# Design review: a nanobody against a Chlamydiota 2H phosphoesterase domain protein

The target was the Swiss Army Knife 2H phosphoesterase domain-containing protein from Chlamydiota.

Target sequence: MLKKFIQQFALTAVLIATFPHPISAAIDYCVEDQPQVIEQVLQFEQKGILKQKDNGYLYVDVSNDYIKYALPLIEAAGKLVPPNHYTSKKGIGAHISVMYENEQIINEIWEIKELGQEFNFTVKELRTVKLNNNQKMKKLWLIAVEAPELERLRESYGLSPKLKGHDFHITVGSQIPGKPQEQKPVELLKEAA

Starting nanobody: QVQLQESGGGLVQAGDSLRLSCTTSGSIHDFNYVGWFRQAPGEEREFGASINGDGDTDYADSVKGRFTISRDNAKNTVYLQMNSLKAEDTAVYYCAARRLLKGPKKKYYNYWGQGTQVTVSS

Modelled complex:
């Protein structure tokens, strides 16, 4: 009764409210000018297979070469370690996140029809992102990619083109950086180039 | 029929703690995902925290470090411990669960509770 009324109202609202929601504030990142890393990753296939964990997490499975051969070339101040999803026997390896479980539940997405299909992307640049876990500063190293096919996939399910407003990327490693004053001033994502 | 029942909401002051409970009428082990979502007046429903079948947790940035999700399989209950509450945490809190259906393709059924009100006065 109430559920049926809400469904009818929601269908009407969907027809009226076609505009996407405002994108969340940009995540601070730094573009890292290390041509040797980009030159290496450009040798790898810029495509992967759409896969899903049992909990619903949706990702593009890409070559582990993106971690294996890029990570040693990265020049970083401090110890750089590979991601746990790469080193763990149960990990999914190198990947591009496409859709979180919570997005699927909130938007009533029950099935992803494109599982097993191939998706293309274009390597863009090497980036770092600082994460503050209240007690430790952590720095992620990632390969940003352009993935219009993944943007269209998300939009075909009623989602914004980018995951939480973030560019698609492959995480290649992490480190605990030195004192904050040792890092370059952070430029906003929109000005990176 | 699977039912999700939230409890533990209420009126508290900023800085206080609350513990929400989400109890299922079936086995919580059957779910691949259980999560908490919230909706403030005039806002869209947003993700708060989740726990999967392996015990892995995830949190929205706005609650990370303050909220903790946990599971008690014997009681078929997922808890959300909310510490250091702020006025912006005022919302209706919904439990949601996801079950992967048996079959050759990945298909899911999503379940929602009716919500519990949390109000944080400044």
């Amino acid at each position: 009764m109430l559920k049926k009324f809400i469904q009818q109202f929601a269908l009407t609202a969907v027809l009226i409210a076609t505009f996407p929601h405002p994108i969340s504030a940009a995540i601070d990142y730094c573009v890292e000018d290390q041509p040797q890393v980009i030159e290496q990753v450009l040798q790898f296939e810029q495509k992967g297979i759409l896969k899903q964990k049992d909990n619903g997490y949706l990702y593009v499975d890409v070559s582990n070469d993106y971690i294996k051969y890029a990570l040693p070339l990265i020049e970083a101040a401090g110890k750089l370690v590979p991601p746990n999803h790469y080193t763990s026997k149960k990990g999914i390896g190198a990947h591009i996140s496409v859709m979180y479980e919570n997005e699927q539940i909130i938007n009533e997405i029950w099935e992803i029809k494109e599982l097993g299909q191939e998706f293309n992307f274009t390597v863009k640049e090497l980036r770092t992102v600082k994460l503050n876990n209240n007690q430790k500063m952590k720095k992620l190293w990632l390969i940003a990619v352009e993935a219009p096919e993944l943007e269209r996939l998300r939009e075909s399910y009623g989602l914004s083109p980018k995951l939480k407003g973030h560019d698609f990327h492959i995480t290649v490693g992490s480190q605990i950086p030195g004192k904050p004053q040792e890092q370059k001033p952070v430029e906003l994502l929109k000005e990176a180039a | 029929q699977v039912q999700l029942q939230e409890s533990g909401g209420g009126l508290v002051q900023a800085g206080d703690s609350l513990r929400l409970s989400c109890t299922t009428s079936g086995s919580i082990h059957d779910f691949n995902y259980v999560g908490w979502f919230r909706q403030a007046p005039g806002e869209e429903r947003e993700f708060g925290a989740s726990i999967n079948g392996d015990g892995d947790t995830d949190y929205a940035d706005s609650v990370k470090g303050r909220f903790t999700i946990s599971r008690d399989n014997a009681k078929n209950t997922v808890y959300l411990q909310m510490n250091s509450l702020k006025a912006e945490d005022t919302a209706v809190y919904y439990c949601a669960a996801r079950r992967l259906l048996k079959g050759p393709k990945k298909k899911y059924y999503n379940y929602w509770g009716q919500g519990t009100q949390v109000t944080v006065s400044s």

Every structure and binding outcome here came from computation, and none from experiment.

## CDR3 contacts

Round 1 changed the binder's Lys106 to Pro and Asn110 to Pro. The lysine had formed a salt bridge with target Asp54 and touched target Gln52 and Leu115, while the asparagine lay against target Ile105. The predicted outcome was a large loss of affinity, so the starting design remained the current lead. No reliable pose emerged, perhaps because the prolines distorted CDR3 as well as removing a charge pair.

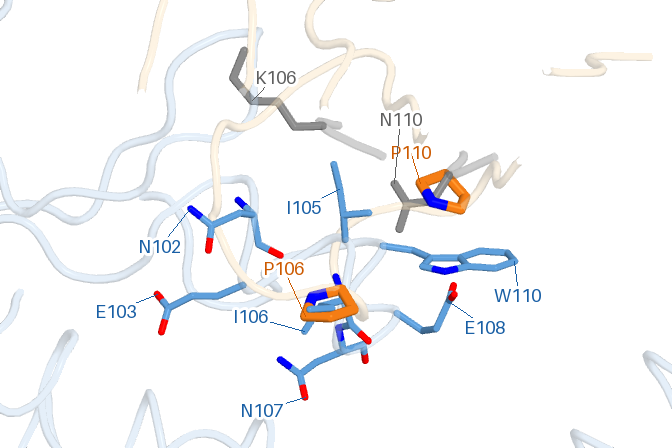
Lys106 to Pro and Asn110 to Pro are overlaid on the earlier pose near target Ile105 and Trp110, with old side chains gray, new ones orange and target residues blue. Dashes in these pictures mark polar contacts in a single prediction; only those that persist from model to model count as bonds in the text.

Round 2 paired Arg98 to Gln with Asn110 to Val. Both old residues had touched target Ile105, and the arginine hydrogen-bonded to the target's Gln104 and Ile109 backbone. The variant was predicted to bind less avidly than the current lead. It docked differently, with valine against the target's Gln43, Phe44 and Tyr69 and glutamine grazing that same Gln43. The arginine's bonds may have helped fix the original orientation.

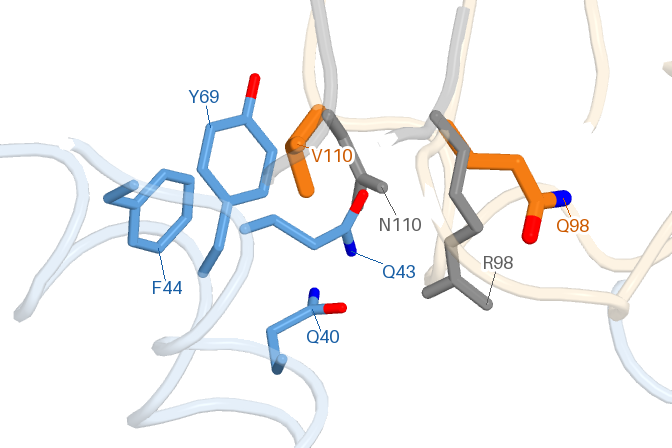
Arg98 to Gln and Asn110 to Val appear in the new pose by target Gln43, Phe44 and Tyr69.

Round 3 replaced the same two neighbours of target Ile105, with Arg98 to Val and Asn110 to Glu. The modelled binder likely held far more loosely. In an altered pose, valine touched target Ile105 and glutamate found no lasting partner. Valine's side chain cannot make arginine's hydrogen bonds, which probably contributed.

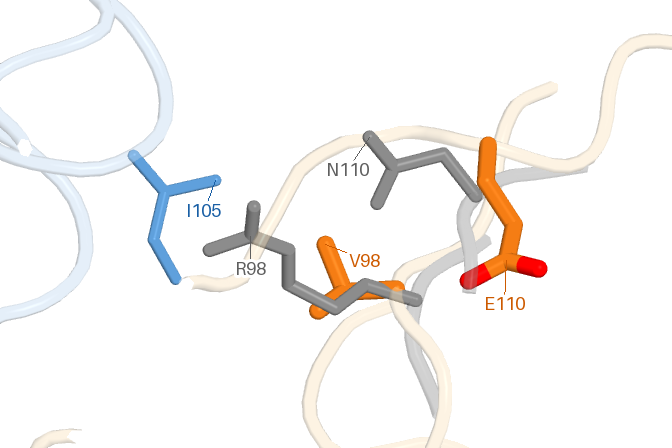
Arg98 to Val and Asn110 to Glu appear in the new pose beside target Ile105.

Round 4 made one edit beside target Ile105, Asn110 to Phe. It was expected to lower affinity. The ring reached target Gln104, Ile105, Ile109 and Trp110, but binder Arg98 and Tyr108 each lost a hydrogen bond to the target backbone, and binder Lys107 left target Glu111. The added bulk apparently unsettled its neighbours.

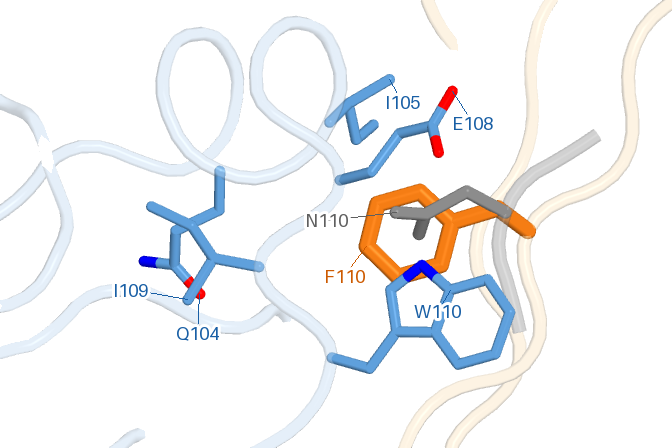
Asn110 to Phe is shown among target Gln104, Ile105, Ile109 and Trp110.

Round 5 combined Tyr108 to Ser with Asn110 to Pro, again beside target Ile105. The tyrosine had nestled among target Gln52, Asp54, Gly56 and Trp110, hydrogen-bonding to the target backbone at Lys53, Asp54 and Trp110. Predicted affinity stood far below that of the current lead. The binder could not be placed with confidence, and either the missing ring or the proline could have been responsible.

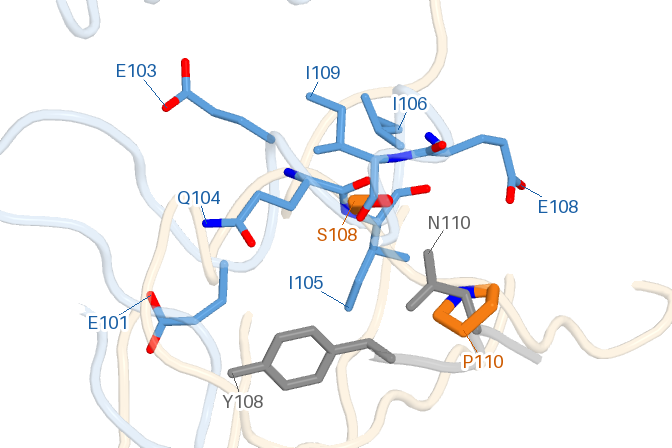
Tyr108 to Ser and Asn110 to Pro are overlaid on the earlier pose near target Gln104, Ile105 and Ile109.

Round 6 changed two partners of target Gln52 and Asp54, with Lys106 to Gln and Tyr108 to Ser. In short, the prediction was far worse. Again no dependable pose formed, this time without a new proline, suggesting that this target loop needed the ring, the charge or both.

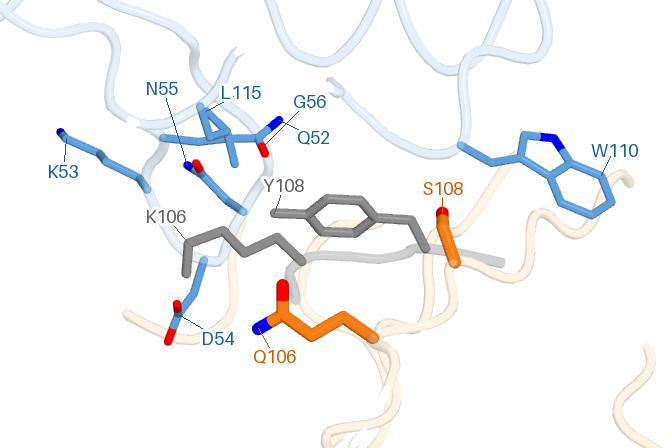
Lys106 to Gln and Tyr108 to Ser are overlaid on the earlier pose near target Gln52, Asp54 and Trp110.

## Aromatic positions in CDR1 and CDR3

Round 7 changed Tyr33 to Trp and Lys107 to Arg. The tyrosine had rested on target Glu101 and Ile105, and the lysine on target Glu111. The prediction was a gain of affinity, and both edits entered the current lead. Each position kept its contacts, while tryptophan added target Asn102 and arginine formed a salt bridge with target Glu111. Broader coverage of the target helix, the charge pair or both could explain the gain.

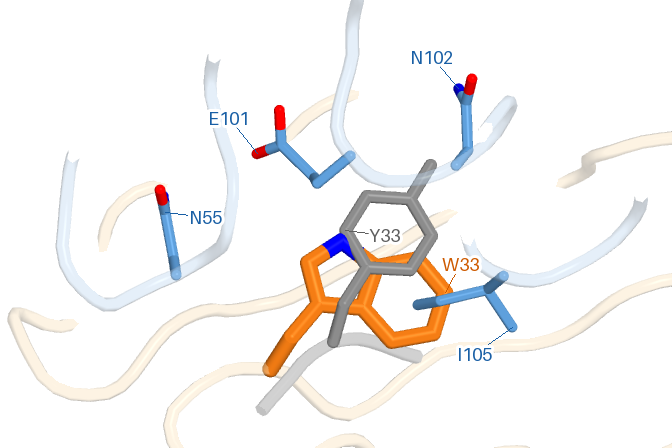
Tyr33 to Trp is shown with target Glu101, Asn102 and Ile105.

Round 8 changed Tyr108 to Phe, against the target's Gln52 to Gly56 stretch, and Tyr109 to Ala, where there had been no persistent contact. This binder was predicted to bind more avidly than the current lead, and both edits were kept. Phenylalanine touched target Gln52, Asp54, Gly56 and now Asn55. It lost the bond to target Lys53 and the packing against target Trp110, but kept the backbone pairing with the latter. The hydroxyl thus seemed dispensable, although alanine, still out of contact, might have helped through loop shape.

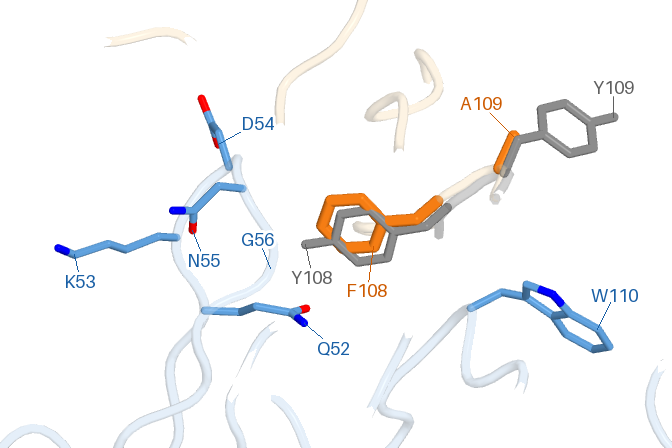
Tyr108 to Phe and Tyr109 to Ala appear in the new pose by target Gln52, Asp54, Asn55 and Trp110.

Round 9 changed Asn32 to Asp and Phe108 to Asn, both of which had touched target Asp54 and Asn55. Modelling suggested much looser binding. No trustworthy pose was found. Plausible causes were the lost ring and repulsion between the new aspartate and target Asp54.

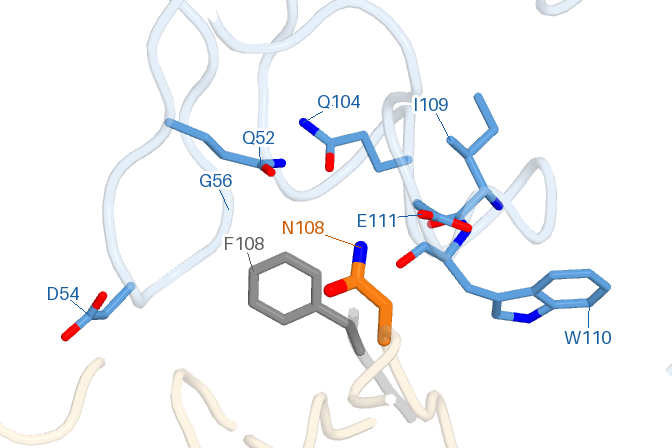
Phe108 to Asn is overlaid on the earlier pose near target Gln52, Asp54 and Trp110.

## Around target Asp54

Round 10 changed Leu100 to Tyr, where the leucine had leaned on target Asp54. The edit was expected to lower affinity sharply. Tyrosine touched the same residue, so the contacts did not explain the drop.

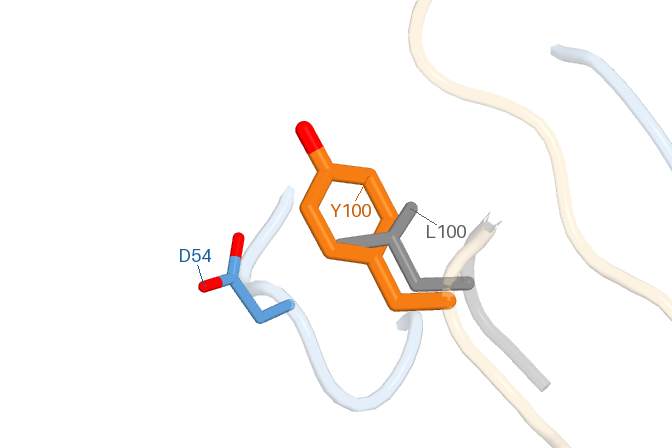
Leu100 to Tyr is shown beside target Asp54.

Round 11 paired Leu100 to Arg with Lys106 to Gly. Both old residues had contacted target Asp54, and the lysine also reached target Gln52 and Leu115. Computed affinity fell below that of the current lead. Arginine took over the salt bridge to target Asp54 and glycine made a backbone hydrogen bond with target Ile112, but binder Arg107 lost its bridge to target Glu111. The new bonds apparently did not repay what was lost.

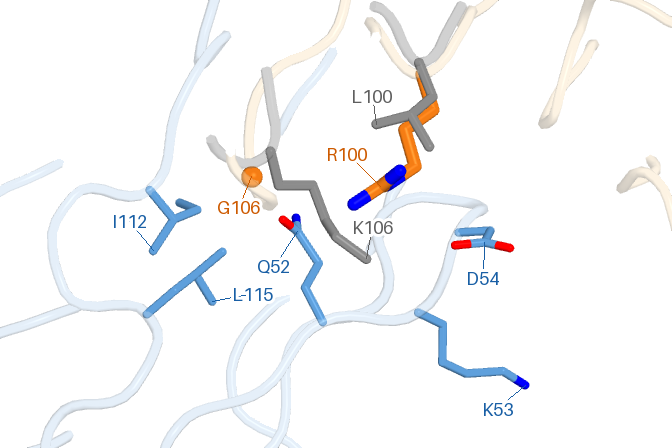
Leu100 to Arg and Lys106 to Gly are shown with target Gln52, Asp54, Ile112 and Leu115.

## The target helix and its neighbouring loops

Round 12 changed Asn110 to Asp, at the contact with target Ile105. In a word, the prediction was better, and the edit joined the current lead. Aspartate kept that contact and added a hydrogen bond to target Trp110, although binder Arg98 packed less against target Gln104. A short hydrogen-bond acceptor seemed to suit a space where phenylalanine had been disruptive.

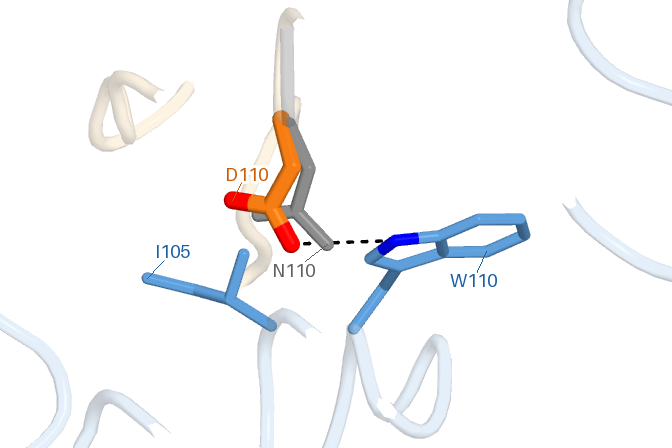
Asn110 to Asp appears in the new pose with target Ile105 and Trp110.

Round 13 changed Lys106 to Pro and Asp110 to Pro. The lysine had bonded to target Gln52 and Asp54, and the aspartate to target Trp110. A large loss of affinity was predicted. The prolines touched only target Leu115 and Trp110, respectively, and binder Asn32 left target Asn55. Lost polar bonds and a constrained backbone probably both counted.

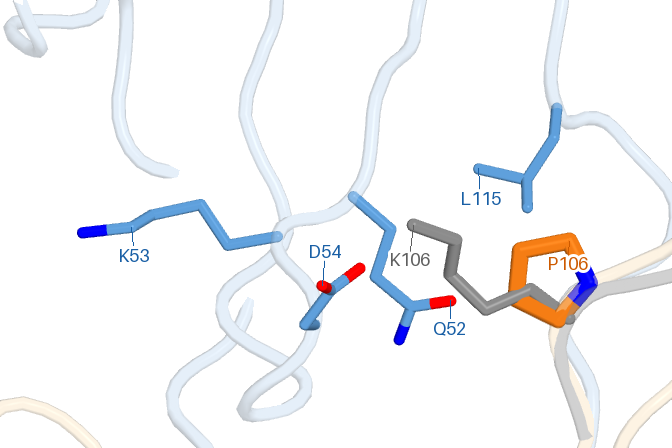
Lys106 to Pro is shown with target Gln52, Asp54 and Leu115.

Round 14 changed Asp58 to Leu in CDR2, where the aspartate had only brushed target Asn102. The variant was predicted to bind far less avidly than the current lead. Leucine settled against target Asn102 and Ile106, and the binder shifted. Some contacts formed elsewhere, but binder Asn32 stopped packing against target Asp54 and Asn55, and binder Trp33 left target Asn102. The new hydrophobic contact may have pulled CDR1 out of position.

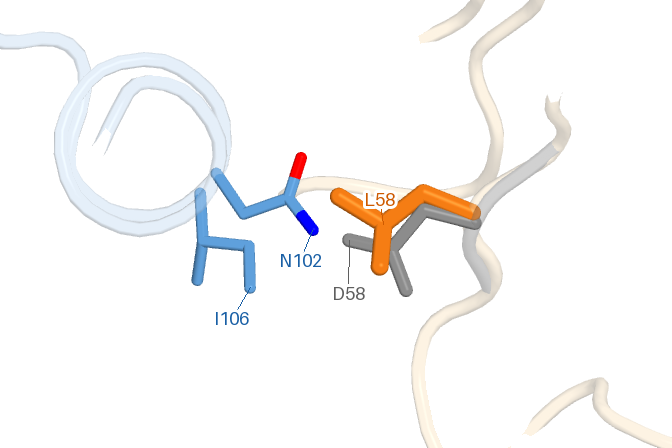
Asp58 to Leu appears in the new pose beside target Asn102 and Ile106.

## CDR3 between the target loops

Round 15 changed Phe108 to Met and Asp110 to Ser. The ring had covered target Gln52, Asp54, Asn55 and Gly56, while the aspartate engaged target Ile105 and Trp110. The modelled binder likely held much more loosely. In a shifted pose, methionine kept the backbone bond to target Trp110 but packed only against target Asp54, and serine scarcely reached target Ile105. Neither seemed to fill its predecessor's space.

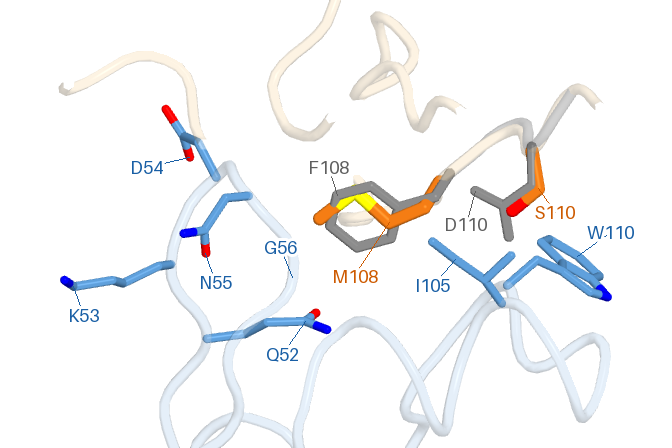
Phe108 to Met and Asp110 to Ser are shown with target Asp54, Ile105 and Trp110.

Round 16 altered those same contacts with Phe108 to Thr and Asp110 to Ile. The pair was expected to reduce affinity greatly. Threonine bonded to the backbone of target Trp110, isoleucine lay against target Ile105 and Trp110, and binder Asn32 and Arg98 gained bonds to the target backbone. These apparently could not replace the ring's packing and the aspartate's hydrogen bond.

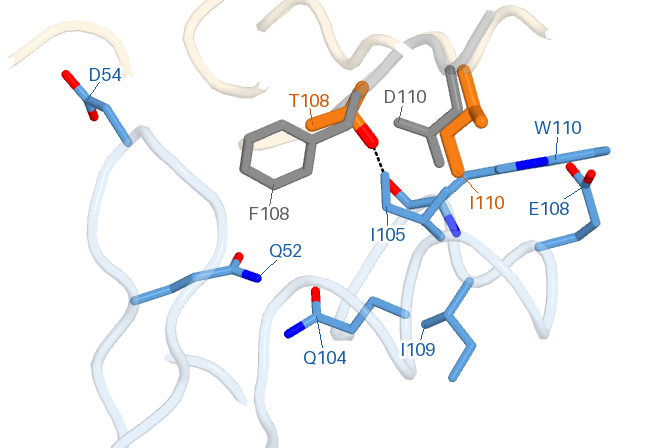
Phe108 to Thr and Asp110 to Ile are shown with target Asp54, Ile105 and Trp110.

Round 17 changed Leu100 to Ile and Phe108 to Gly, both previously against target Asp54. Predicted affinity stood far below the current lead's, and no convincing pose emerged. Removing the ring was the likelier cause, though the isoleucine was never tested alone.

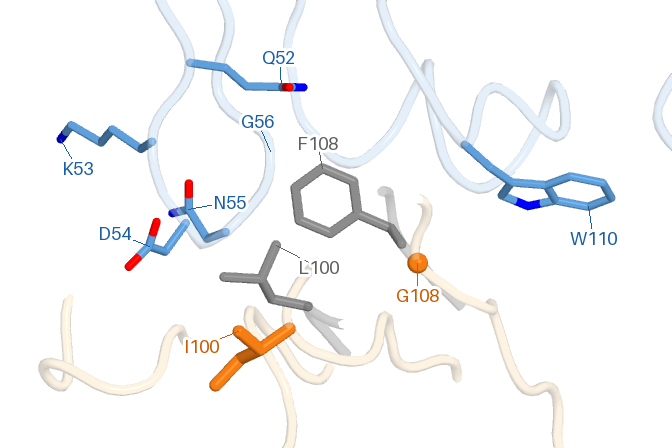
Leu100 to Ile and Phe108 to Gly are overlaid on the earlier pose near target Gln52, Asp54 and Gly56.

Round 18 changed Arg98 to Tyr. The arginine had touched target Ile105 and hydrogen-bonded to the target's Gln104 and Ile109 backbone. Put briefly, the prediction was far worse. Tyrosine kept only the contact with target Ile105, and the pose shifted, with binder Trp33 and Ser50 bonding to target Asn102 while other packing was lost. This single edit supported the idea that arginine held the binder in register.

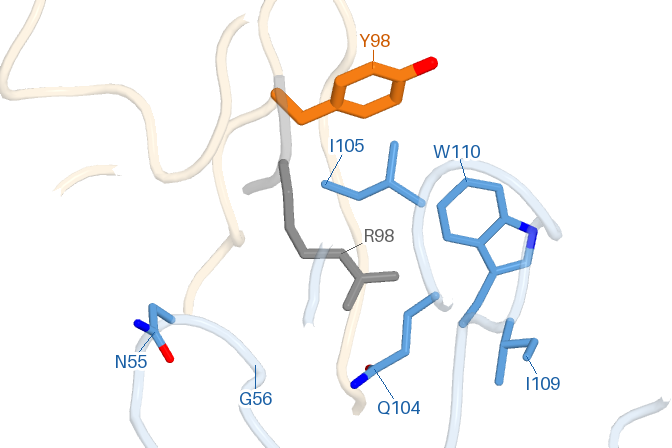
Arg98 to Tyr is shown with target Gln104, Ile105 and Ile109.

## The whole interface

The best design carried Tyr33 to Trp, Lys107 to Arg, Tyr108 to Phe, Tyr109 to Ala and Asn110 to Asp. Its interface was confidently modelled, and it was predicted to bind far better than the start.

Final sequence: QVQLQESGGGLVQAGDSLRLSCTTSGSIHDFNWVGWFRQAPGEEREFGASINGDGDTDYADSVKGRFTISRDNAKNTVYLQMNSLKAEDTAVYYCAARRLLKGPKKRFADYWGQGTQVTVSS

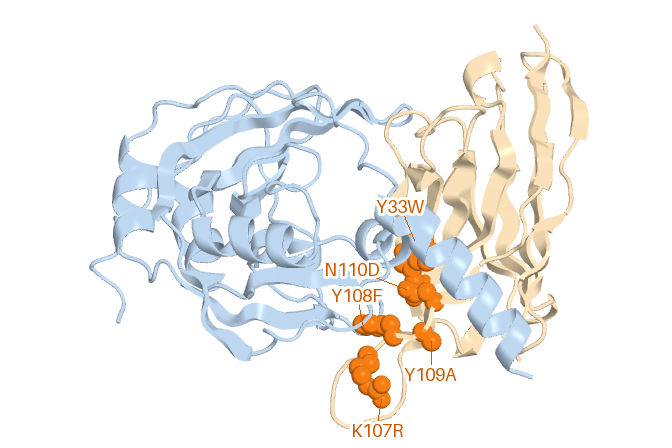
The final complex shows the target in pale blue and the binder in pale orange, with side chains that differ from the start as orange spheres.

Along the target's Gln52 to Gly56 stretch, the predictions favored an aromatic ring at binder position 108, supported by the binder's Asn32, Leu100 and positively charged Lys106. Near target Gln104, Ile105 and Trp110, they favored a long hydrogen-bond donor, arginine, at binder position 98 and a short acceptor, aspartate, at 110. Binder Trp33 and the framework's Phe37, Phe47 and Trp112 covered the target helix with aromatic surface. Binder Arg107 met target Glu111, although their salt bridge was absent from the final model. The preferences at binder positions 33 and 106 to 109 rested on paired edits, and the framework was never varied.

The predictions disfavored aromatic replacements at binder positions 98, 100 and 110, leucine at 58, and every combination that put proline at 106 or 110 or removed the ring at 108. Added contacts generally did not pay when they displaced the existing ones.